Edits to a minibinder against bacterial thioesterase III

The target is thioesterase III, a bacterial member of the enzymes that hydrolyze thioester bonds. The site comprises an exposed β-strand edge, the helix beside it and nearby loops.

Target sequence: MPISPTYVKSFTIPQNAIDENGHVNNVVYVQWMQDIAVEHYASIGGIEAQGPDATWVVRSHKVEYFLPAYEGEEVEVRTWVENIQRVRSLRKYEFVRKADEKILVKGETDWVFVDIKSGRPLAIPKEVAGVFEDLGMSEK

Starting sequence of the 63-residue binder: SEEFREKLKKIQEEWRKKQYAAWEKALKEIRKNLPPGEPYSLHVEFPLPLYDFEKTYKILREQ

This is the structural model for those sequences.
């Protein structure tokens, strides 16, 4: 069972995501992954919990591209935190086309907690890790 | 504070732009050798960011 409950959002694929080949530019999925991760984290009080001296940065992305997607299609994006280690968290994503329930894209992001001044990895405080776990228990 | 958070967001946005550019370059390379429509995966690791957080922090302190 994931550390956090799944955060879910639906959207319509905008024309500005479409490249010259007539389908979603696959770099845009990485942008959407980062956007929803920030949205989820903010919604559960993460920004307040981390305080002013630390932040999260991306160490890596891993993305599996299964199917193209087109302007006007409705997509449900799902994201959750799979696990938390001393200085990092693993976040996962699924992009599902609503019309046929097919998976378009699966993603993973390795997020590292860092000290703002130095940019060095920092141990994740219990208060920060707790925003994922507490909210997940409440929303189930 | 609001000013500090806005400066941090800007630095993070620039870092994200560099990551997107690296991702786009990797996508272009992988697609050269793939038939259209075939599933694929891409995994890119980034160096930890080389921010100038200290510069941003100094500016906010001087407010």
């Amino acid at each position: 069972m994931p550390i956090s409950p799944t955060y879910v959002k639906s959207f319509t694929i905008p024309q500005n995501a479409i490249d010259e080949n007539g389908h979603v530019n696959n770099v845009v999925y990485v942008q959407w992954m980062q956007d929803i991760a920030v949205e989820h984290y903010a919604s559960i009080g993460g920004i307040e919990a981390q305080g002013p001296d630390a932040t999260w940065v991306v160490r890596s992305h891993k993305v599996e591209y299964f199917l193209p997607a087109y302007e006007g299609e409705e997509v449900e994006v799902r994201t959750w935190v799979e696990n938390i280690q001393r200085v990092r968290s693993l976040r996962k994503y699924e992009f599902v086309r609503k019309a046929d329930e097919k998976i378009l894209v699966k993603g993973e992001t390795d997020w590292v907690f860092v000290d703002i001044k130095s940019g060095r990895p920092l141990a994740i405080p219990k208060e920060v890790a707790g925003v994922f776990e507490d909210l997940g228990m409440s929303e189930k | 504070s609001e000013e500090f958070r806005e400066k941090l967001k800007k630095i993070q946005e620039e870092w994200r732009k560099k990551q997107y550019a690296a991702w786009e370059k990797a996508l272009k390379e992988i697609r050269k050798n793939l038939p259209p429509g075939e599933p694929y995966s891409l995994h890119v690791e980034f160096p930890l960011p080389l921010y100038d957080f200290e510069k941003t922090y100094k500016i906010l302190r001087e407010q």

All structures and outcomes here are computed, and none has been checked by experiment. In the starting model, binder residues 40–46 form a strand that pairs with target R59–Y65, while the binder's first helix lays Y20, W23 and L27 against the target helix. Each mutant is made from, and compared with, the best design so far, called the baseline.

1. E45Q removes the charge from a binder strand residue that rests against target S60. Computed binding goes down sharply, and the mutant has no reliable placement on the target. Because glutamine is nearly the same size as glutamate, the likely loss is electrostatic attraction, perhaps to the neighboring target R59. The edit is dropped.

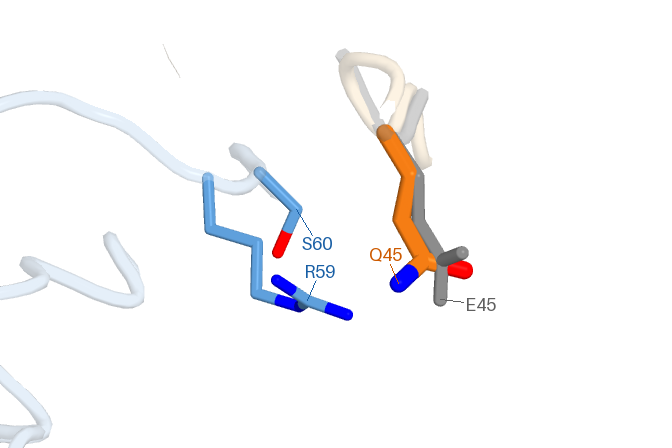
E45Q beside target R59 and S60, with the old side chain in gray, the new one in orange and target residues in blue. Throughout, dashed lines are the polar contacts of just the one model drawn; the text follows the consensus of the predictions, so the two can differ.

2. P49E replaces a binder loop proline that touches target V57. The edit is predicted to be beneficial and joins the baseline. E49 has no lasting contact with the target, but elsewhere binder R5 forms a salt bridge with target E48, binder W15 meets target V57, and binder H43 hydrogen-bonds to target S60. Binder Q12 loses its hydrogen bond to target T55. The benefit appears indirect: removing the rigid proline may let the binder settle differently.

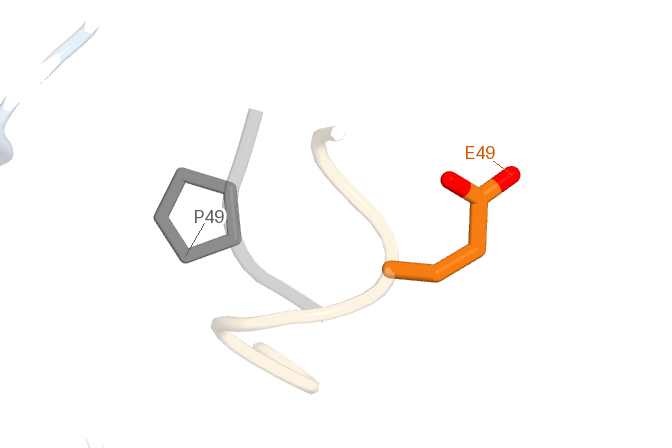
P49E with the two designs superimposed and no target residue near enough to draw.

3. Q12W puts a bulky aromatic in the binder's first helix, where the glutamine now has no consistent target contact. This is predicted to be severely damaging, leaving no dependable model of the complex. Tryptophan may be too large for the space near target T55 and V57, though there are no new contacts to confirm this. Q12 stays.

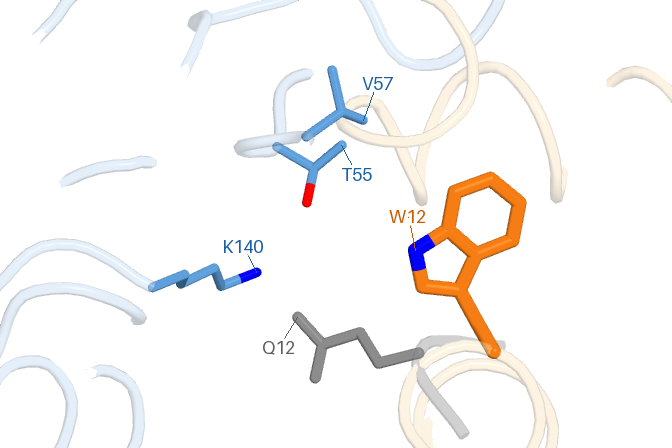
Q12W near target T55, V57 and K140, with the two designs superimposed.

4. L42G removes a side chain from the binder strand, at a residue whose backbone hydrogen-bonds to target V63. The modelled interaction gets weaker, and the edit is discarded. The backbone pairing survives, but binder W23 trades its packing against target Y65 for target K62, and the binder's R5 salt bridge and H43 hydrogen bond disappear. Leucine probably helps hold the strand and helix in position, which flexible glycine would do poorly.

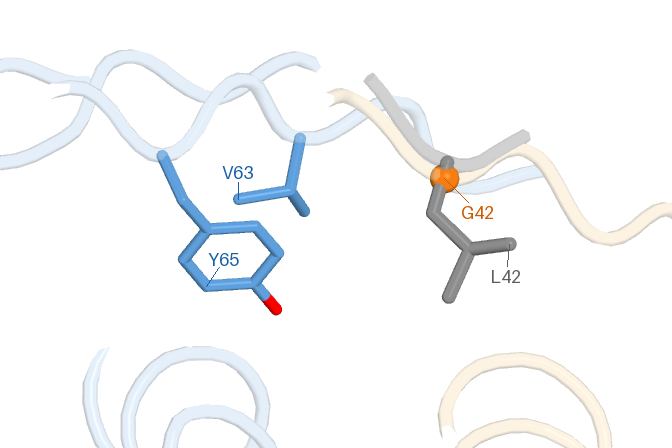
L42G alongside target V63 and Y65.

5. L8F enlarges a residue in the binder's first helix that only grazes target Q50 and T55. The edit is predicted to be neutral and is not kept. The ring reaches target T55 and I116, while the salt bridge from binder R61 to target D53 is lost. There is evidently room in the model for a larger hydrophobic group, but the gain and loss may cancel.

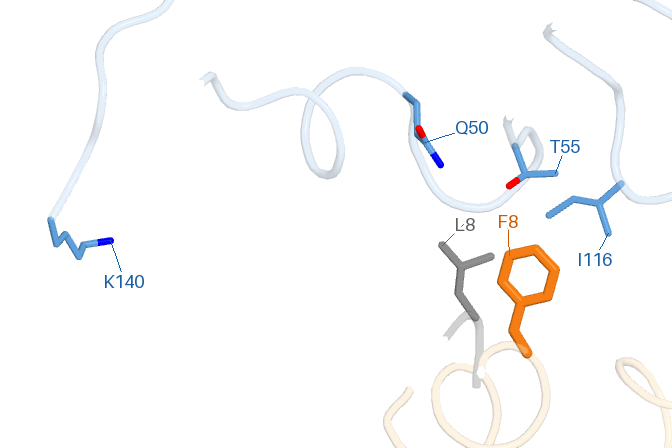
L8F with target Q50, T55, I116 and K140.

6. F53L shrinks a residue in the binder's second helix that lies against target V57, V114, S118 and G119. Computed binding is essentially unchanged, so F53 remains. Leucine still touches target V114 and G119, although the binder's R5 salt bridge, H43 hydrogen bond and T56 contact with target I116 all lapse. A smaller hydrophobic side chain seems to cover this patch adequately.

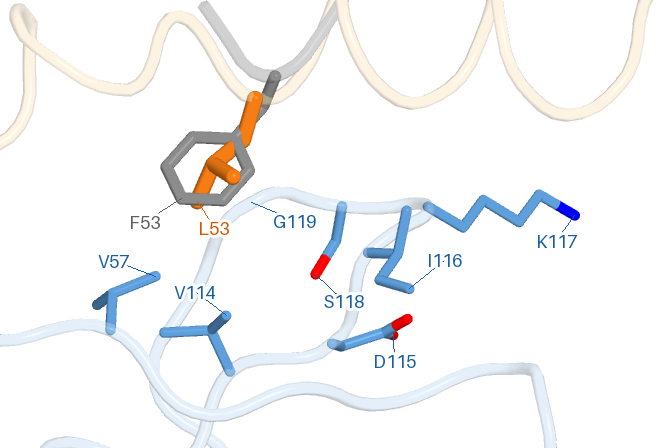
L53 and the original F53 of the F53L edit, beside target V57 and V114–G119.

7. P39D introduces a charge just before the binder strand, where proline contacts target F66. The edit is predicted to be tolerated, without enough benefit to be retained. Aspartate also touches target F66, and binder E24 leaves target V27. This peripheral contact apparently does not require a proline ring.

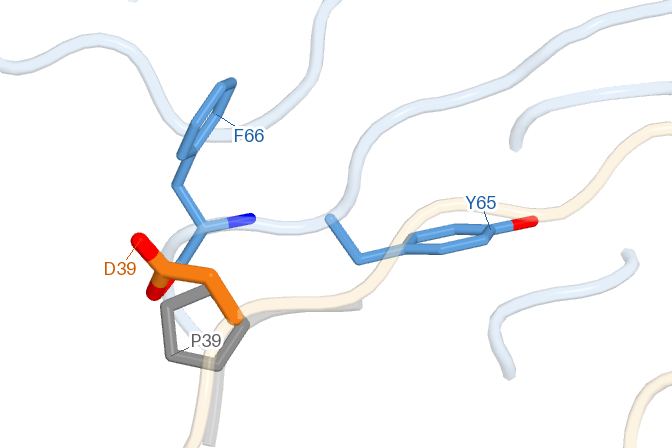
P39D next to target Y65 and F66.

8. L27I swaps in an isomer where the binder's first helix meets target N26 and V27. The modelled interaction is about as strong as before, and the baseline stands. Isoleucine keeps both contacts, suggesting that either aliphatic shape suits the spot. Binder W23 stops packing against target Y65, and binder P39 against target F66, with no evident cost.

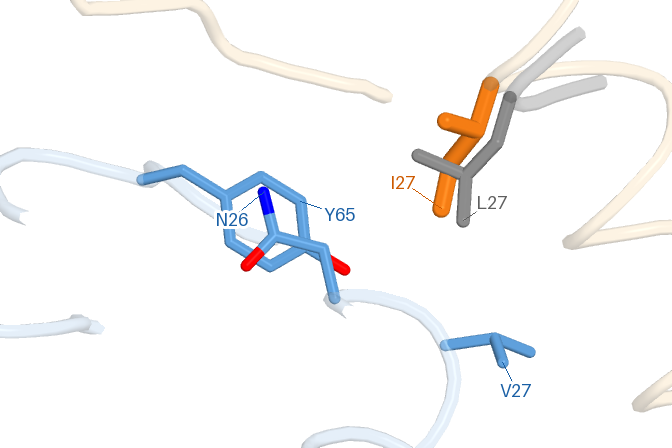
L27I facing target N26, V27 and Y65.

9. Q19M makes a binder helix residue nonpolar at a point of only marginal contact with target Q34, V58 and H61. It is expected neither to help nor to hurt, and is set aside. Methionine settles against target V58 and binder W15 reaches target T55, while binder E24 and T56 lose target V27 and I116, respectively. Extra hydrophobic contact here seems to be worth little overall.

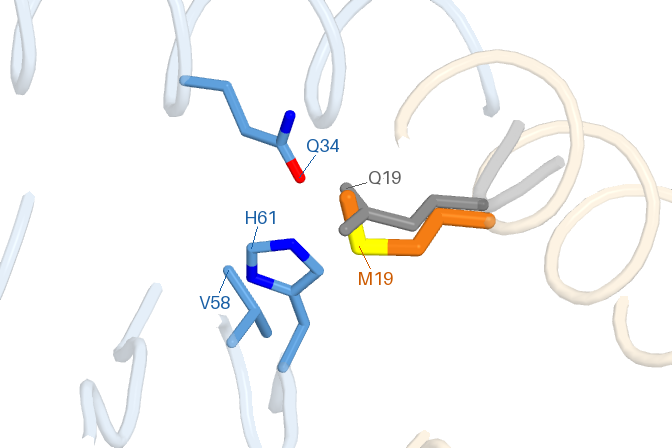
Q19M among target Q34, V58 and H61.

10. Y57Q removes an aromatic ring from the binder's second helix, where it covers target I116 and K117. The predicted effect is neutral, and Y57 is retained. Glutamine contacts only target K117. Binder L8 picks up target I116 and binder Q12 regains its hydrogen bond to target T55, whereas the binder's R5 salt bridge, H43 hydrogen bond and F53 contact with target V57 are lost. The first helix may be compensating for the missing ring.

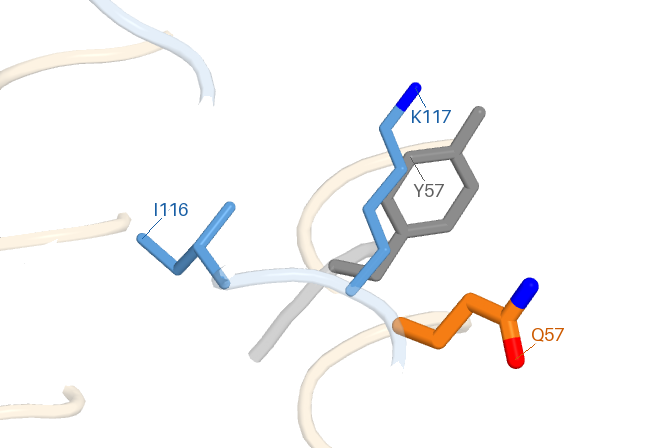
Y57Q beside target I116 and K117.

11. S41M, E45S and R61K are made together. Binder S41 lightly brushes target K62–E64; binder E45 touches target S60 and, in this baseline, forms a salt bridge with target R59; and binder R61 pairs with target D53. The combination is predicted to be strongly deleterious, yields no trustworthy complex and is discarded. No edit can be blamed alone, but E45S is a natural suspect because it removes the same charge as mutant 1.

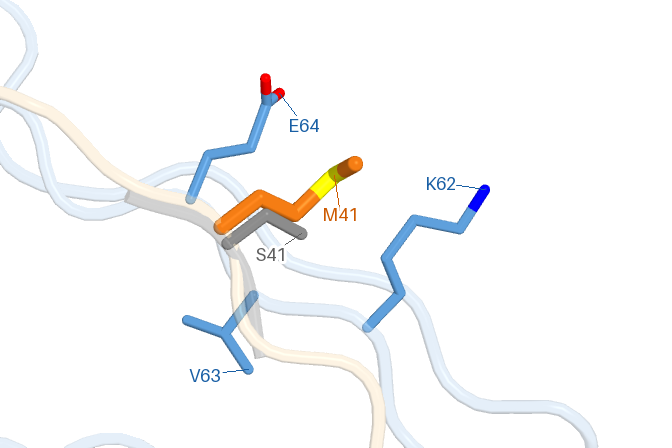
S41M, one of this mutant's edits, opposite target K62, V63 and E64.

12. L42F tries a larger side chain at the binder position whose backbone pairs with target V63. Computed binding falls steeply, so leucine stays. The pairing again persists, but binder R16, Y20 and W23 lose their packing against target Q34, V30 and Y65, respectively. The ring may push the first helix out of place. Together with L42G, this suggests that the position needs an intermediate size to support the binder's own packing.

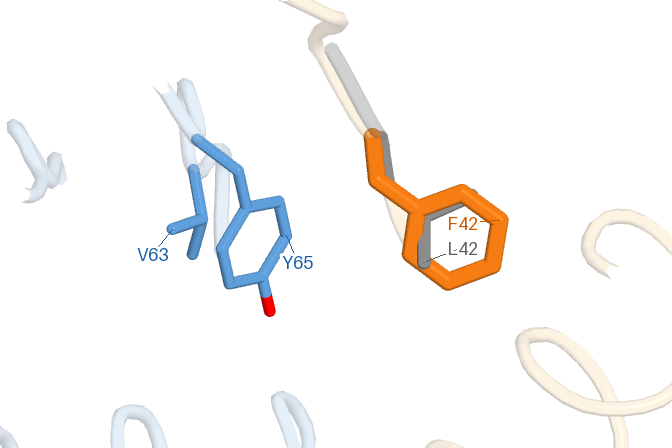
L42F alongside target V63 and Y65.

13. F4W enlarges an aromatic near the binder's N-terminus that touches target P52. The modelled interaction gets stronger, and this mutant becomes the baseline. Tryptophan spans target I47, G51 and P52. Binder R5 also presses against target E48 and binder W15 against target T55, although the salt bridge from binder R61 to target D53 is lost. The broader ring probably covers more of the nonpolar surface where the target helix runs into a loop.

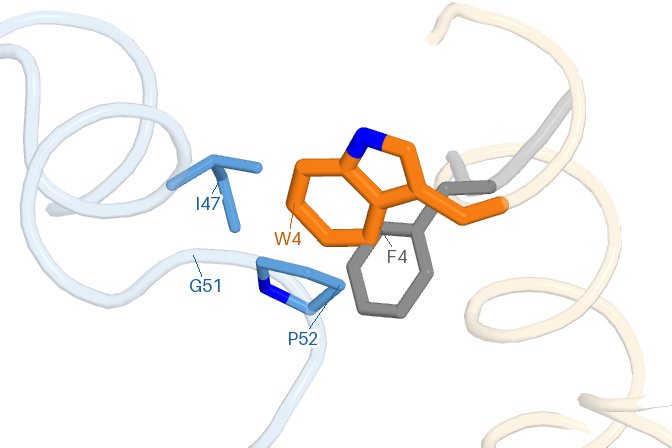
F4W against target I47, G51 and P52.

14. L27M, L42F and F46I are combined. Binder L27 touches target N26, V27 and Y65, and binder L42 pairs with target V63. Binder F46 lies across target V58, S60 and H61, with its backbone bonded to target R59. The set is expected to hurt binding and is not adopted. Methionine keeps the leucine's contacts and both backbone pairings hold, but I46 packs only against target V58. Binder Y20 gains target V27, while binder R16 loses a salt bridge to target D35 and binder W23 a hydrogen bond to target Y65. L42F, unfavorable alone, may contribute, as may the reduced coverage at position 46; their effects cannot be separated.

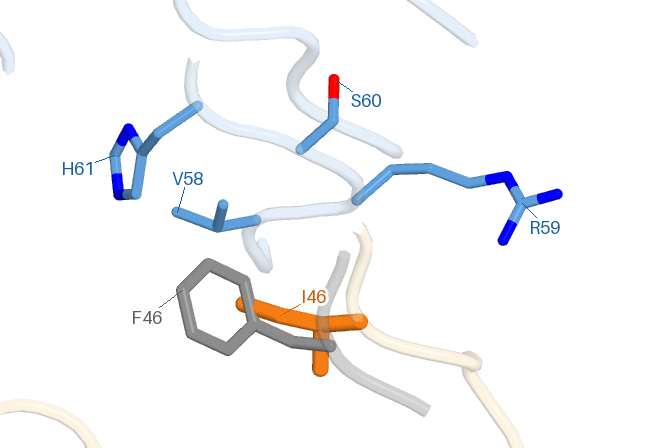
F46I, one of this mutant's edits, with target V58, R59, S60 and H61.

15. L8I, Q19D and Y40F are introduced together. Binder L8 skims target Q50, T55 and I116, and binder Q19 hydrogen-bonds to target Q34 and touches target V58. Binder Y40 hydrogen-bonds to target N26 and meets target Y65 through both backbone and ring. The combination is predicted to be advantageous, and all three edits are carried forward. I8 rests against target I116, D19 makes only slight contact, and F40 keeps its hold on target Y65 without the bond to target N26. Binder I11 also reaches target I116, binder Q12 bonds to the backbone of target W56, and binder F46 leans on target R59. Binder P39, F53 and L60 lose target F66, V114 and I116, respectively. Better seating of the first helix could explain the gain, but no single edit can be credited.

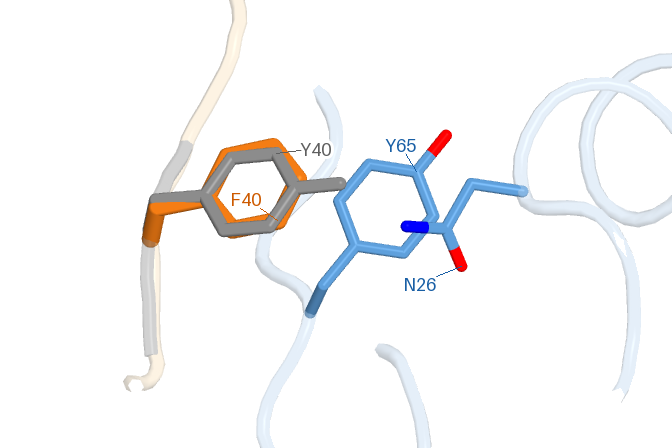
Y40F, one of this mutant's edits, near target N26 and Y65.

16. S41I places a branched hydrophobic group on the binder strand, where serine touches target E64. Computed binding goes down, and serine is kept. Isoleucine contacts both target K62 and E64, with no changes elsewhere. A nonpolar group may sit poorly between these charged side chains, an inference also compatible with the S41M-containing mutant 11.

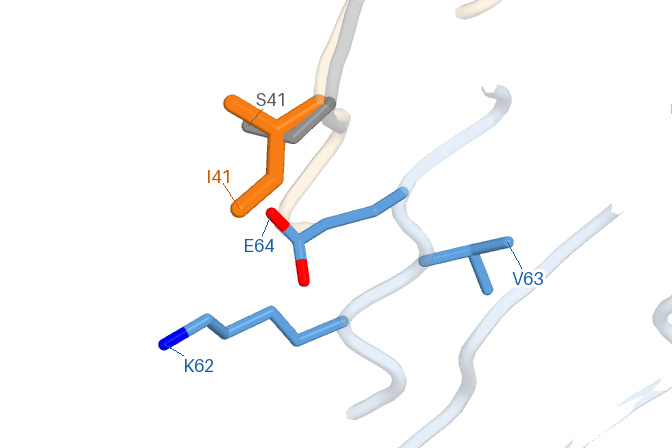
S41I opposite target K62, V63 and E64.

17. P35G replaces a binder loop proline that has no persistent contact with the target. Computed binding holds about level, and the edit is not taken up. Glycine likewise stays clear of the target, so added flexibility here seems to matter little.

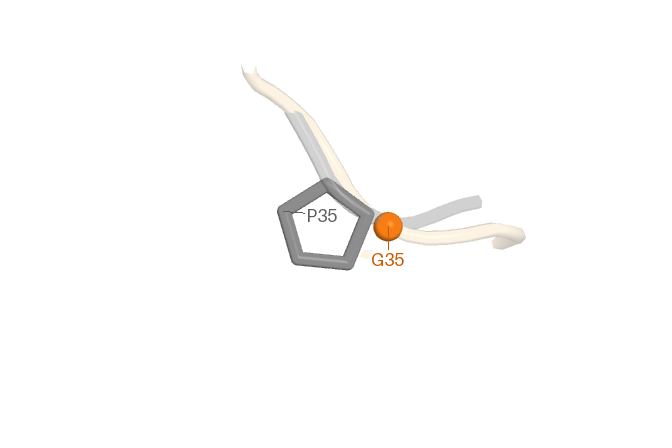
P35G, with no target residue near enough to draw.

The best design overall is mutant 15, carrying F4W, L8I, Q19D, Y40F and P49E. Its predicted binding is far better than that of the starting design, and its interface is modelled with confidence.

Final sequence: SEEWREKIKKIQEEWRKKDYAAWEKALKEIRKNLPPGEPFSLHVEFPLELYDFEKTYKILREQ

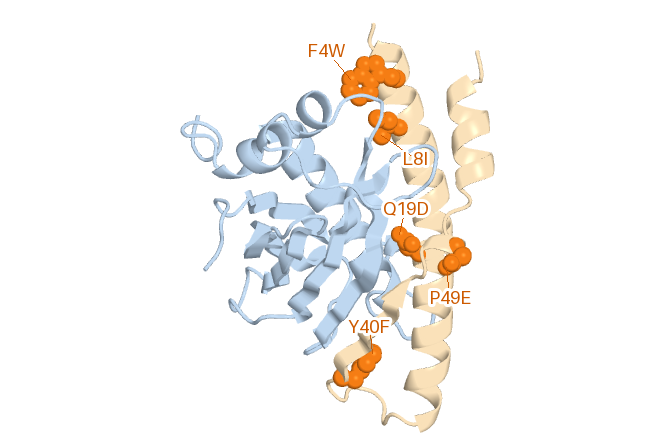
The whole final complex, with the target in pale blue, the binder in pale orange and side chains that differ from the start as orange spheres.

The predictions favor a binder strand whose positions 40, 42, 44 and 46 pair through the backbone with target Y65, V63, H61 and R59. Along it, they favor aromatics at 40 and 46, leucine at 42, a small polar residue at 41 and glutamate at 45, near target R59. In the first helix, binder Y20, W23 and an aliphatic residue at 27 cover the surface around target V27, V30 and Y65, while binder R5 and R16 pair with target E48 and D35. A broad aromatic at binder position 4 suits target I47, G51 and P52, and hydrophobic residues at 8 and 11 meet target I116. Glutamate is preferred to proline at binder position 49, apparently indirectly, while 35, 39, 53 and 57 accept the substitutions tried.

The models argue against removing the charge at binder position 45, placing tryptophan at 12, using glycine or phenylalanine at 42, or putting isoleucine at 41. Added contact alone does not guarantee better predicted binding: the side chain apparently must also suit the local chemistry and leave the binder's strand and helix in place.